The target was a tail assembly chaperone from Roseobacteraceae, or possibly one domain of it: MDLNQLDMAEYAAAGAVLEVRHPATDEILMGDDKKPMTITLLGADSPAFKRAVQDIQAANQKRKNVSPAEQERNTVNALARATVGWSDNWTWDGQPFPYSPENCRRLYSERPWTRTQVDEFIADRANFFVKA

The starting binder was a nanobody: EVQLVESGGGLVQAGGSLRLSCAASGFTVGERKMYWYRQAPGKEREWVAAIGLLGLTDYADSVKGRFTISRDNSKNTVYLQMNSLKPEDTAVYYCNVRVLRRDEPVKNYWGQGTQVTVSS

Here is the predicted structure of the unmutated complex.
């Protein structure tokens, strides 16, 4: 294996697809089209995610009153910056729920179990190494 | 070979404090979301606390304000500081990490557990 082929930041930046799972059963969630509900994500080694982490660390330095709510918003925002899109089969309240940066932050804020899976997925380098 | 080893449990009077430790091997603690669970006799295992990749902590309502999860990346260890302990906190406490990998079932890794007993 040539070390040029092990640039994990490059693999993380290329992204990978998470098939979202039911929070209680771990079964893959299916849309009405009977296809997996997916989120496309950059890995934790990606430059975009590393910049998001650095921004949070810089903002928290010298601050003594970072509240739990602010920490949650920071986490939601950082994971959203690692999110590229999702499949076109998402619905909310019976309506299509297309990817957008605003909808992404709403999803991760109002359904925290989704961002839990995002956190776990982007942390695992194996999810990004074998993209092809 | 993911391995989690809990320690620090014991017998304590109500109102007291304990600090649990979870030493991890086979992965880097700071790079993954880590969990504490507990199981009381005759009850189902329940979630207690979590610390995420970005350091966000979260707690079950029954322990908020009394328990604090933290980690020390240099020691590859996660902690649970338990204050103002109540008899209902009596349980075996487990450390957990979940591996969510493409095309594989979700894998859960558990430690052996450490017993916490709170006397009234």
């Amino acid at each position: 294996m040539d070390l040029n082929q092990l640039d994990m930041a490059e693999y993380a930046a290329a992204g990978a697809v998470l098939e979202v799972r039911h929070p209680a059963t771990d079964e893959i969630l299916m849309g009405d089209d009977k296809k997996p509900m997916t989120i496309t994500l950059l890995g934790a080694d990606s430059p975009a995610f590393k910049r998001a982490v650095q921004d949070i660390q810089a903002a928290n330095q010298k601050r003594k009153n970072v509240s739990p709510a602010e920490q949650e918003r920071n986490t939601v925002n950082a994971l959203a910056r690692a999110t590229v899109g999702w499949s076109d089969n998402w619905t909310w309240d019976g309506q299509p729920f297309p990817y957008s940066p605003e909808n992404c932050r709403r999803l991760y804020s109002e359904r925290p179990w989704t961002r839990t899976q995002v956190d776990e997925f982007i942390a695992d380098r194996a999810n990004f190494f074998v993209k092809a | 070979e993911v391995q989690l080893v809990e320690s620090g449990g014991g017998l304590v009077q109500a109102g007291g404090s304990l600090r649990l430790s979870c030493a991890a091997s086979g992965f880097t603690v700071g790079e993954r979301k880590m969990y504490w669970y507990r199981q009381a006799p005759g009850k189902e295992r329940e979630w207690v606390a979590a610390i995420g990749l970005l350091g966000l902590t979260d707690y079950a309502d029954s322990v908020k304000g009394r328990f604090t999860i933290s980690r020390d990346n240099s020691k590859n260890t996660v902690y649970l500081q338990m204050n103002s302990l109540k008899p209902e906190d009596t349980a075996v406490y487990y450390c957990n990490v979940r591996v969510l990998r493409r095309d594989e079932p979700v894998k859960n890794y558990w430690g052996q557990g450490t017993q916490v007993t709170v006397s009234s």

The site was largely helical. The binder's CDR1 loop faced an acidic stretch of the target, including Asp119, Glu120 and Asp124, while CDR2 covered a mostly hydrophobic patch around target Phe49. CDR3 reached target Leu18, Arg21, Asp26 and Asn127. Numbering is sequential along each chain and follows no antibody scheme. All structures and effects came from a model's predictions, not from measurement.

## Variant 1

Changing the binder's glutamate 31 to tryptophan and leucine 56 to glutamate was predicted to improve binding, and this became the baseline. Position 31 gave up a salt bridge with target Arg125 and only grazed Ala123. Glu56 still lay against target Gln71 and Thr75, despite the like charge of nearby Asp119, and binder Thr57 gained a backbone hydrogen bond to target Gln71. Neither change could be credited alone.

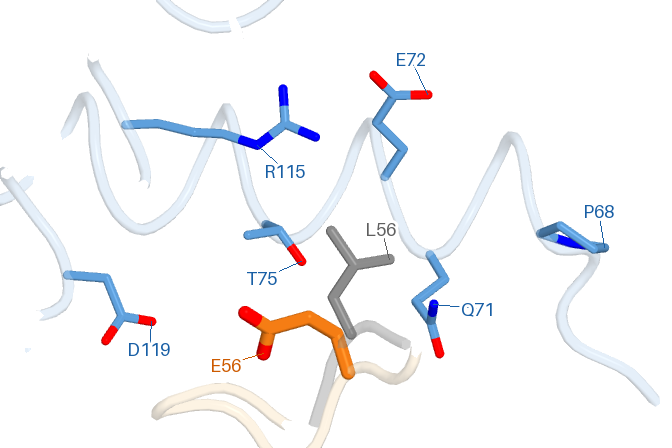
Leucine 56 to glutamate, with the old side chain gray, the new one orange, and target residues including Gln71, Thr75 and Asp119 blue. Here and below, any dashes link polar atoms that lie close in one sampled model; only those that persist from model to model count as bonds in the text.

## Variant 2

Changing leucine 54 to tryptophan, glutamate 56 to threonine and threonine 57 to serine was predicted to be very harmful. No reliable complex emerged. Leu54 had nestled against target Phe49, Thr75 and Ala78, where tryptophan may have been too bulky, though the other changes could also have mattered.

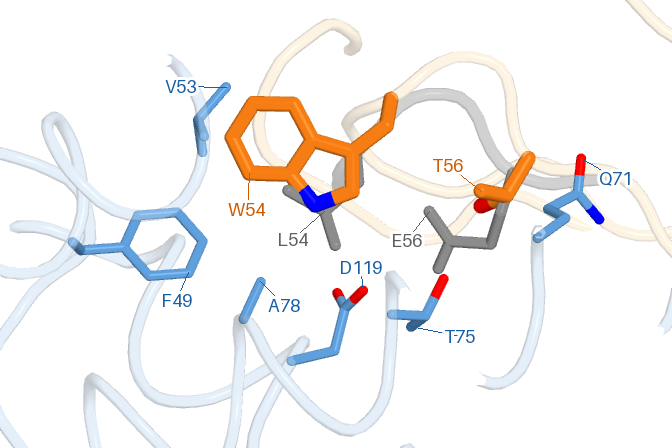
Leucine 54 to tryptophan and glutamate 56 to threonine, overlaid on the baseline pose near target Phe49, Gln71 and Thr75.

## Variant 3

Changing valine 106 to isoleucine was predicted to be harmless but no improvement, so valine stayed. Both branched side chains rested on target Arg21 and Asp26, suggesting room for an extra carbon, although binder Arg98 lost its salt bridge to target Asp26.

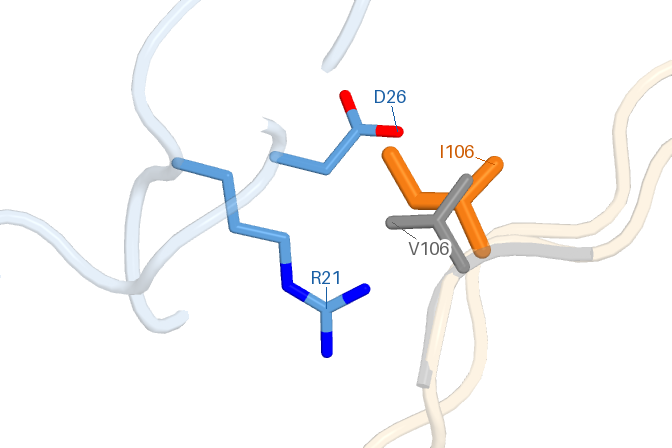
Valine 106 to isoleucine, beside target Arg21 and Asp26.

## Variant 4

The predicted effect of changing glycine 52 to histidine, leucine 54 to alanine and arginine 102 to asparagine was strongly negative. The binder could not be placed with confidence, leaving the cause uncertain. Arg102 had packed against target Phe121 and hydrogen-bonded to Asn127, and shortening both it and binder Leu54 may have removed support from separate loops.

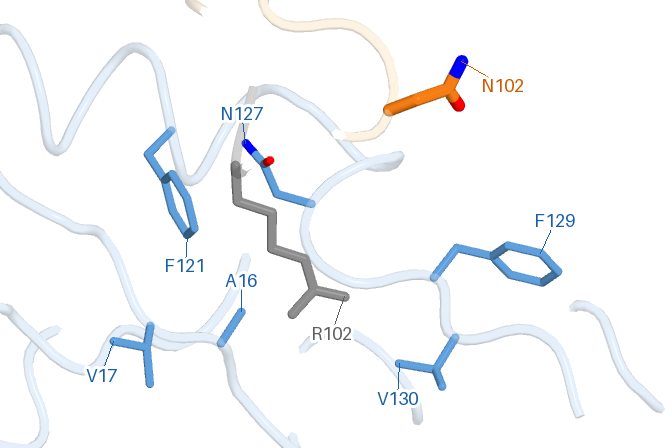
Arginine 102 to asparagine, overlaid on the baseline pose near target Phe121 and Asn127.

## Variant 5

With valine 99 and valine 106 each changed to lysine, the nanobody was predicted to bind far worse. Position 99 remained marginal to the interface. Lys106 traded packing on target Arg21 and Asp26 for a backbone hydrogen bond to Asp26 and a salt bridge with Glu120. Binder Tyr35 lost its bond to that glutamate, so the new charge may have disrupted existing interactions.

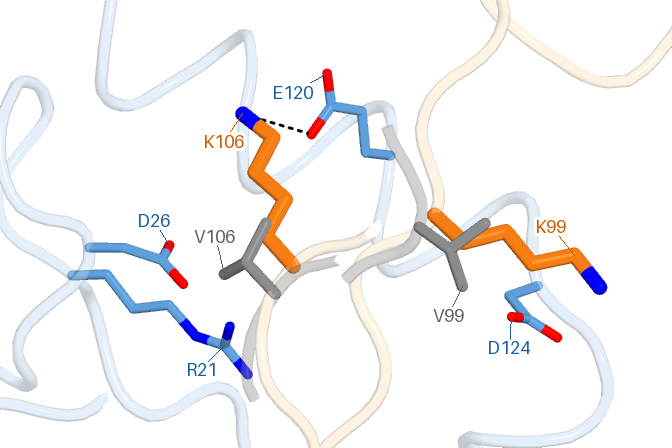
Valines 99 and 106 to lysine, near target Arg21, Asp26, Glu120 and Asp124.

## Variant 6

Changing tyrosine 35 to asparagine, glycine 52 to proline and leucine 54 to methionine was predicted to impair binding severely. No trustworthy arrangement was found. Asparagine may have been too short to keep tyrosine's hydrogen bond to target Glu120, and proline may have distorted CDR2, but these effects were not separated.

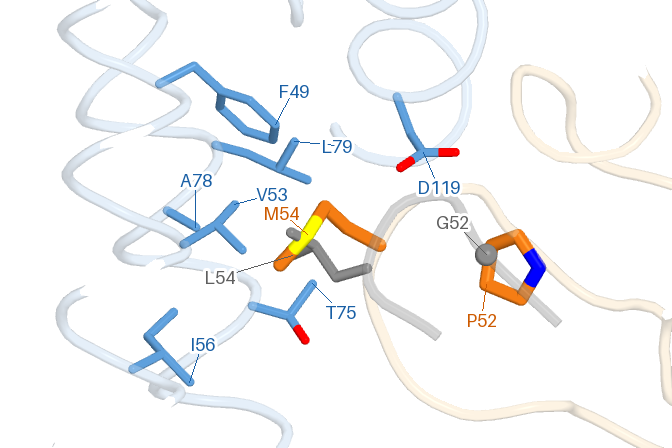
Leucine 54 to methionine and glycine 52 to proline, near target Phe49, Thr75 and Asp119.

## Variant 7

Changing leucine 100 to asparagine was predicted to be harmful. The backbone bond to target Asn127 survived, but packing against target Leu18 and Gln117 gave way to a hydrogen bond with Arg21. The small polar side chain apparently did not make up for the lost packing.

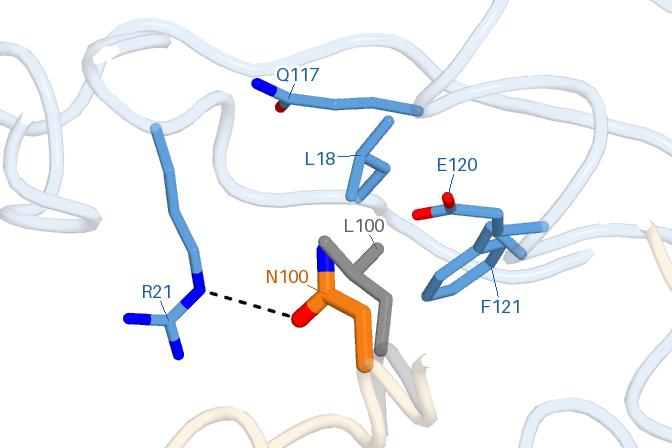
Leucine 100 to asparagine, among target Leu18, Arg21 and Gln117.

## Variant 8

Changing leucine 53 to phenylalanine and valine 106 to alanine had a strongly negative predicted effect. Phe53 spread across the patch around target Phe49, but lost leucine's contact with Ile122 and backbone bond to Asp119. Ala106 scarcely reached target Arg21 and Asp26, and binder Tyr35 lost its bond to target Glu120. Broader contact in one place seemingly did not offset these losses.

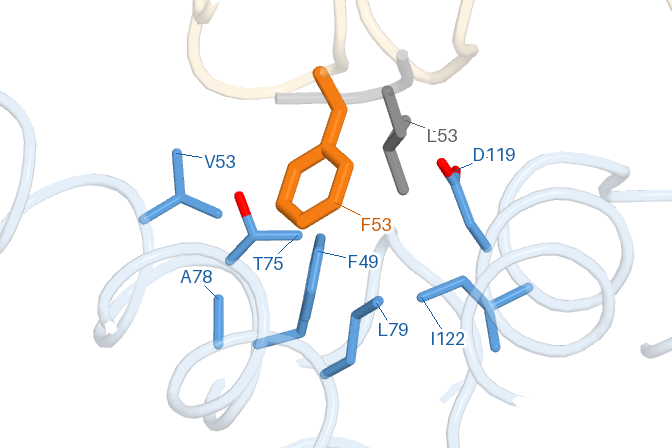
Leucine 53 to phenylalanine, near target Phe49, Leu79 and Ile122.

## Variant 9

Changing leucine 53 to phenylalanine, leucine 100 to arginine and valine 106 to alanine had a roughly neutral predicted effect, and the baseline stood. Only Arg100 distinguished this from variant 8, so it accounted for the recovery in this background. Although close to the like charge of target Arg21, it lay along target Gln117, Glu120 and Phe121 and formed a salt bridge with Glu120, which plausibly supplied the compensation.

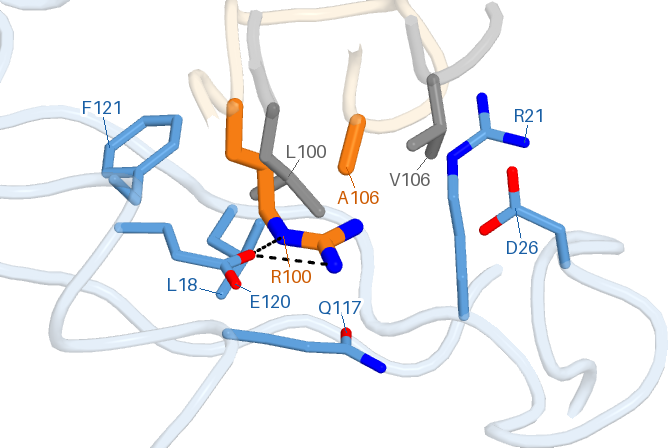
Leucine 100 to arginine and valine 106 to alanine, near target Arg21, Asp26 and Glu120.

## Variant 10

On its own, changing valine 106 to alanine was predicted to be very harmful. Alanine made a backbone hydrogen bond to target Asp26 but lost valine's packing there and on Arg21. Together with the tolerance of isoleucine, this suggested a need for branched nonpolar bulk in the baseline.

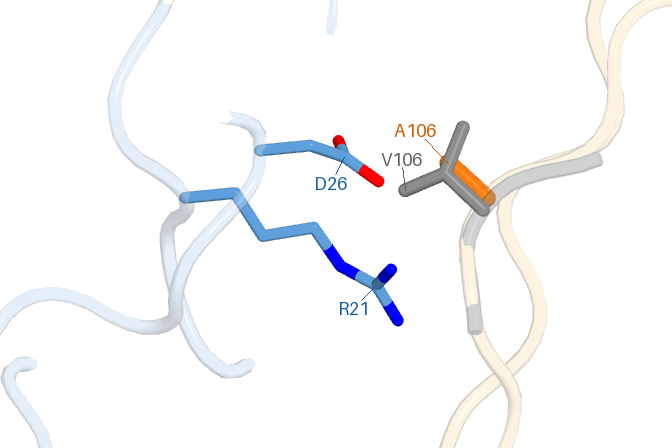
Valine 106 to alanine, beside target Arg21 and Asp26.

## Variant 11

Changing lysine 33 to phenylalanine and glutamate 56 to alanine was predicted to impair binding greatly. Phe33 met target Thr116, Asp119 and Glu120, but brought no positive charge to that acidic surface. Ala56 hardly reached target Gln71 and Thr75, and binder Leu54 lost its packing on target Phe49 and Thr75. Either change could have been responsible.

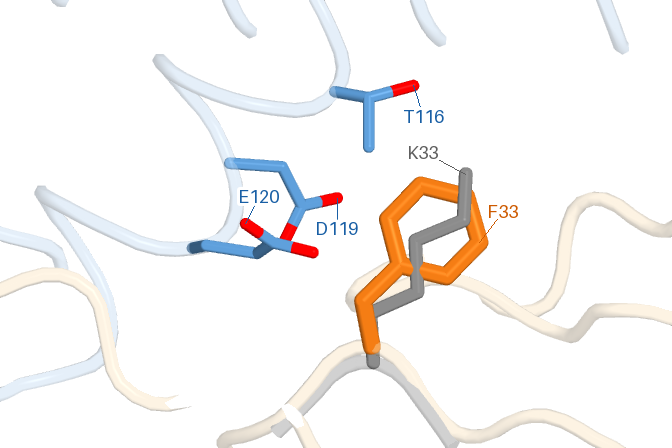
Lysine 33 to phenylalanine, facing target Thr116, Asp119 and Glu120.

## Variant 12

After changing glutamate 56 to alanine and arginine 102 to proline, the nanobody was predicted to bind much worse. The modelled complex was too uncertain to interpret. Proline lacks both a long side chain and a backbone amide hydrogen, so it may have been unable to reproduce arginine's contacts with target Phe121 and Asn127.

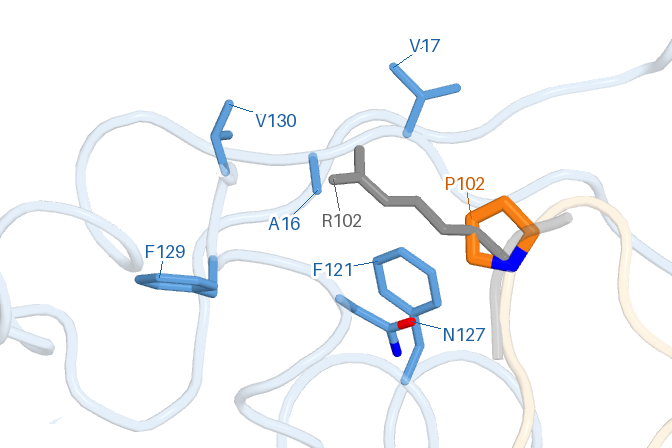
Arginine 102 to proline, near target Phe121 and Asn127.

## Variant 13

The predicted effect of changing glutamate 56 to alanine and leucine 100 to tyrosine was negative. Tyr100 packed more widely than leucine and hydrogen-bonded to target Arg21 and the Glu19 backbone. However, Ala56 only brushed target Gln71 and Thr75, and binder Arg32 lost its salt bridge with target Asp124. These losses may have outweighed the gains.

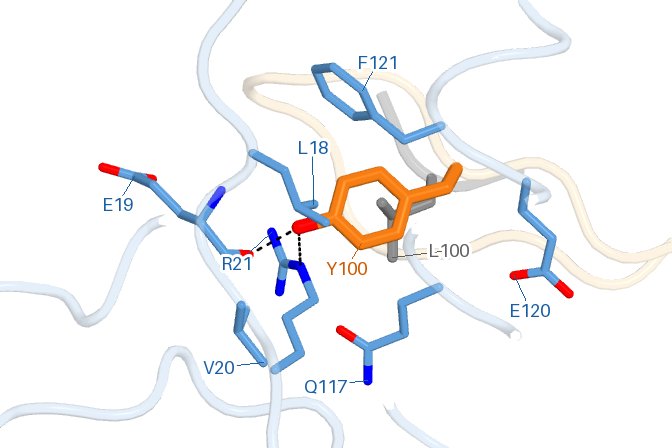
Leucine 100 to tyrosine, among target Leu18, Glu19, Arg21 and Phe121.

## Variant 14

Changing arginine 32 to serine and glutamate 56 to asparagine was predicted to be highly harmful. Asn56 preserved the packing on target Gln71 and Thr75, whereas Ser32 made no lasting contact. Loss of arginine's salt bridge to target Asp124 was the likelier cause, though it was not tested alone.

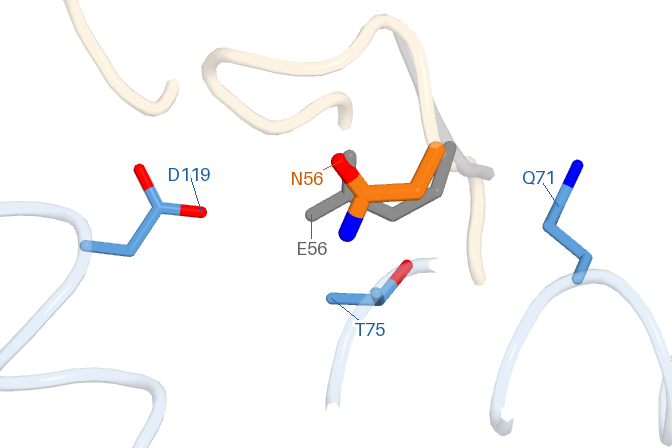
Glutamate 56 to asparagine, near target Gln71, Thr75 and Asp119.

## Variant 15

Changing leucine 100 to isoleucine was predicted to impair binding. Ile100 kept contact with target Gln117 and Asn127, but leaned on Glu120 instead of Leu18. Since the two side chains are isomers, shape appeared to matter beyond hydrophobicity.

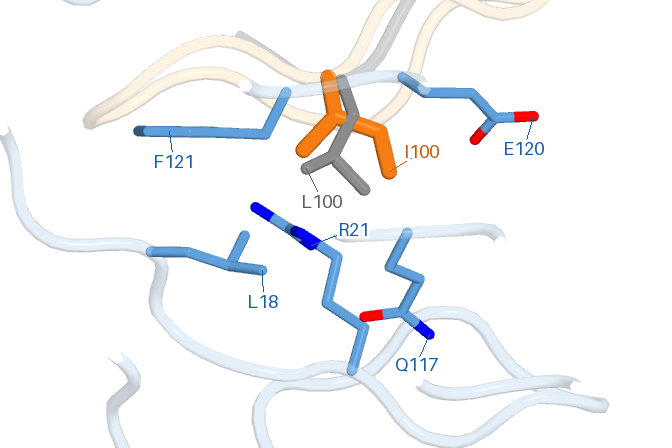
Leucine 100 to isoleucine, near target Leu18, Gln117 and Glu120.

## Variant 16

Changing glutamate 56 to aspartate was predicted to be helpful, and this became the baseline. The shorter acid still rested on target Gln71 and Thr75 and remained near the like charge of Asp119, so its contacts did not explain the gain.

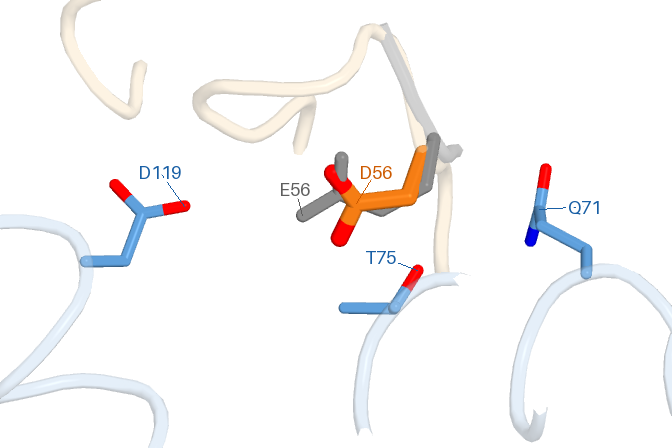
Glutamate 56 to aspartate, near target Gln71, Thr75 and Asp119.

## Variant 17

Changing tryptophan 31 to glutamate, lysine 33 to arginine and leucine 54 to isoleucine had a positive predicted effect, and all were kept. In the latest baseline, Trp31 had packed against target Ala44, Asp45, Ala123 and Arg125; glutamate instead restored the salt bridge with Arg125. Arg33 retained lysine's contacts with target Thr116, Asp119 and Glu120, while Ile54 added target Leu79 to leucine's partners. The benefit could not be assigned to any single change.

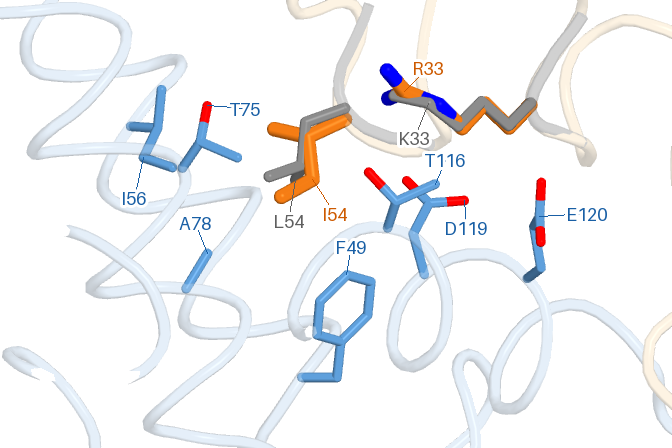
Leucine 54 to isoleucine and lysine 33 to arginine, near target Phe49, Thr75, Asp119 and Glu120.

## The resulting design

Variant 17 was the best design overall: EVQLVESGGGLVQAGGSLRLSCAASGFTVGERRMYWYRQAPGKEREWVAAIGLIGDTDYADSVKGRFTISRDNSKNTVYLQMNSLKPEDTAVYYCNVRVLRRDEPVKNYWGQGTQVTVSS

It differed from the start only in Arg33, Ile54 and Asp56, yet was predicted to bind far better, with a confidently modelled interface.

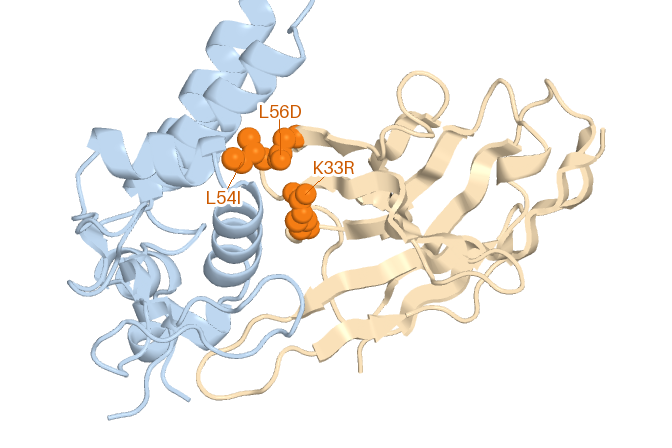
The final complex, with the target pale blue, the binder pale orange, and side chains that differ from the start as orange spheres.

Against this target, the predictions favored positive side chains at binder positions 32, 33, 98 and 101 along the acidic surface, with binder Tyr35 bonded to target Glu120. They favored medium aliphatic residues at binder positions 53 and 54 over target Phe49, and arginine at 102 against target Phe121 and Asn127. These preferences rested on combined changes or, for 98 and 101, on contacts alone.

Single changes gave firmer evidence, favoring aspartate over glutamate at 56, leucine over asparagine or isoleucine at 100, and valine or isoleucine at 106. Arginine at 100 also helped in one weakened background. The predictions otherwise argued against alanine at 106, and against combinations that removed the positive charge at 32 or 33, replaced binder Gly52 or Arg102, or gained new contacts at the expense of established packing and salt bridges.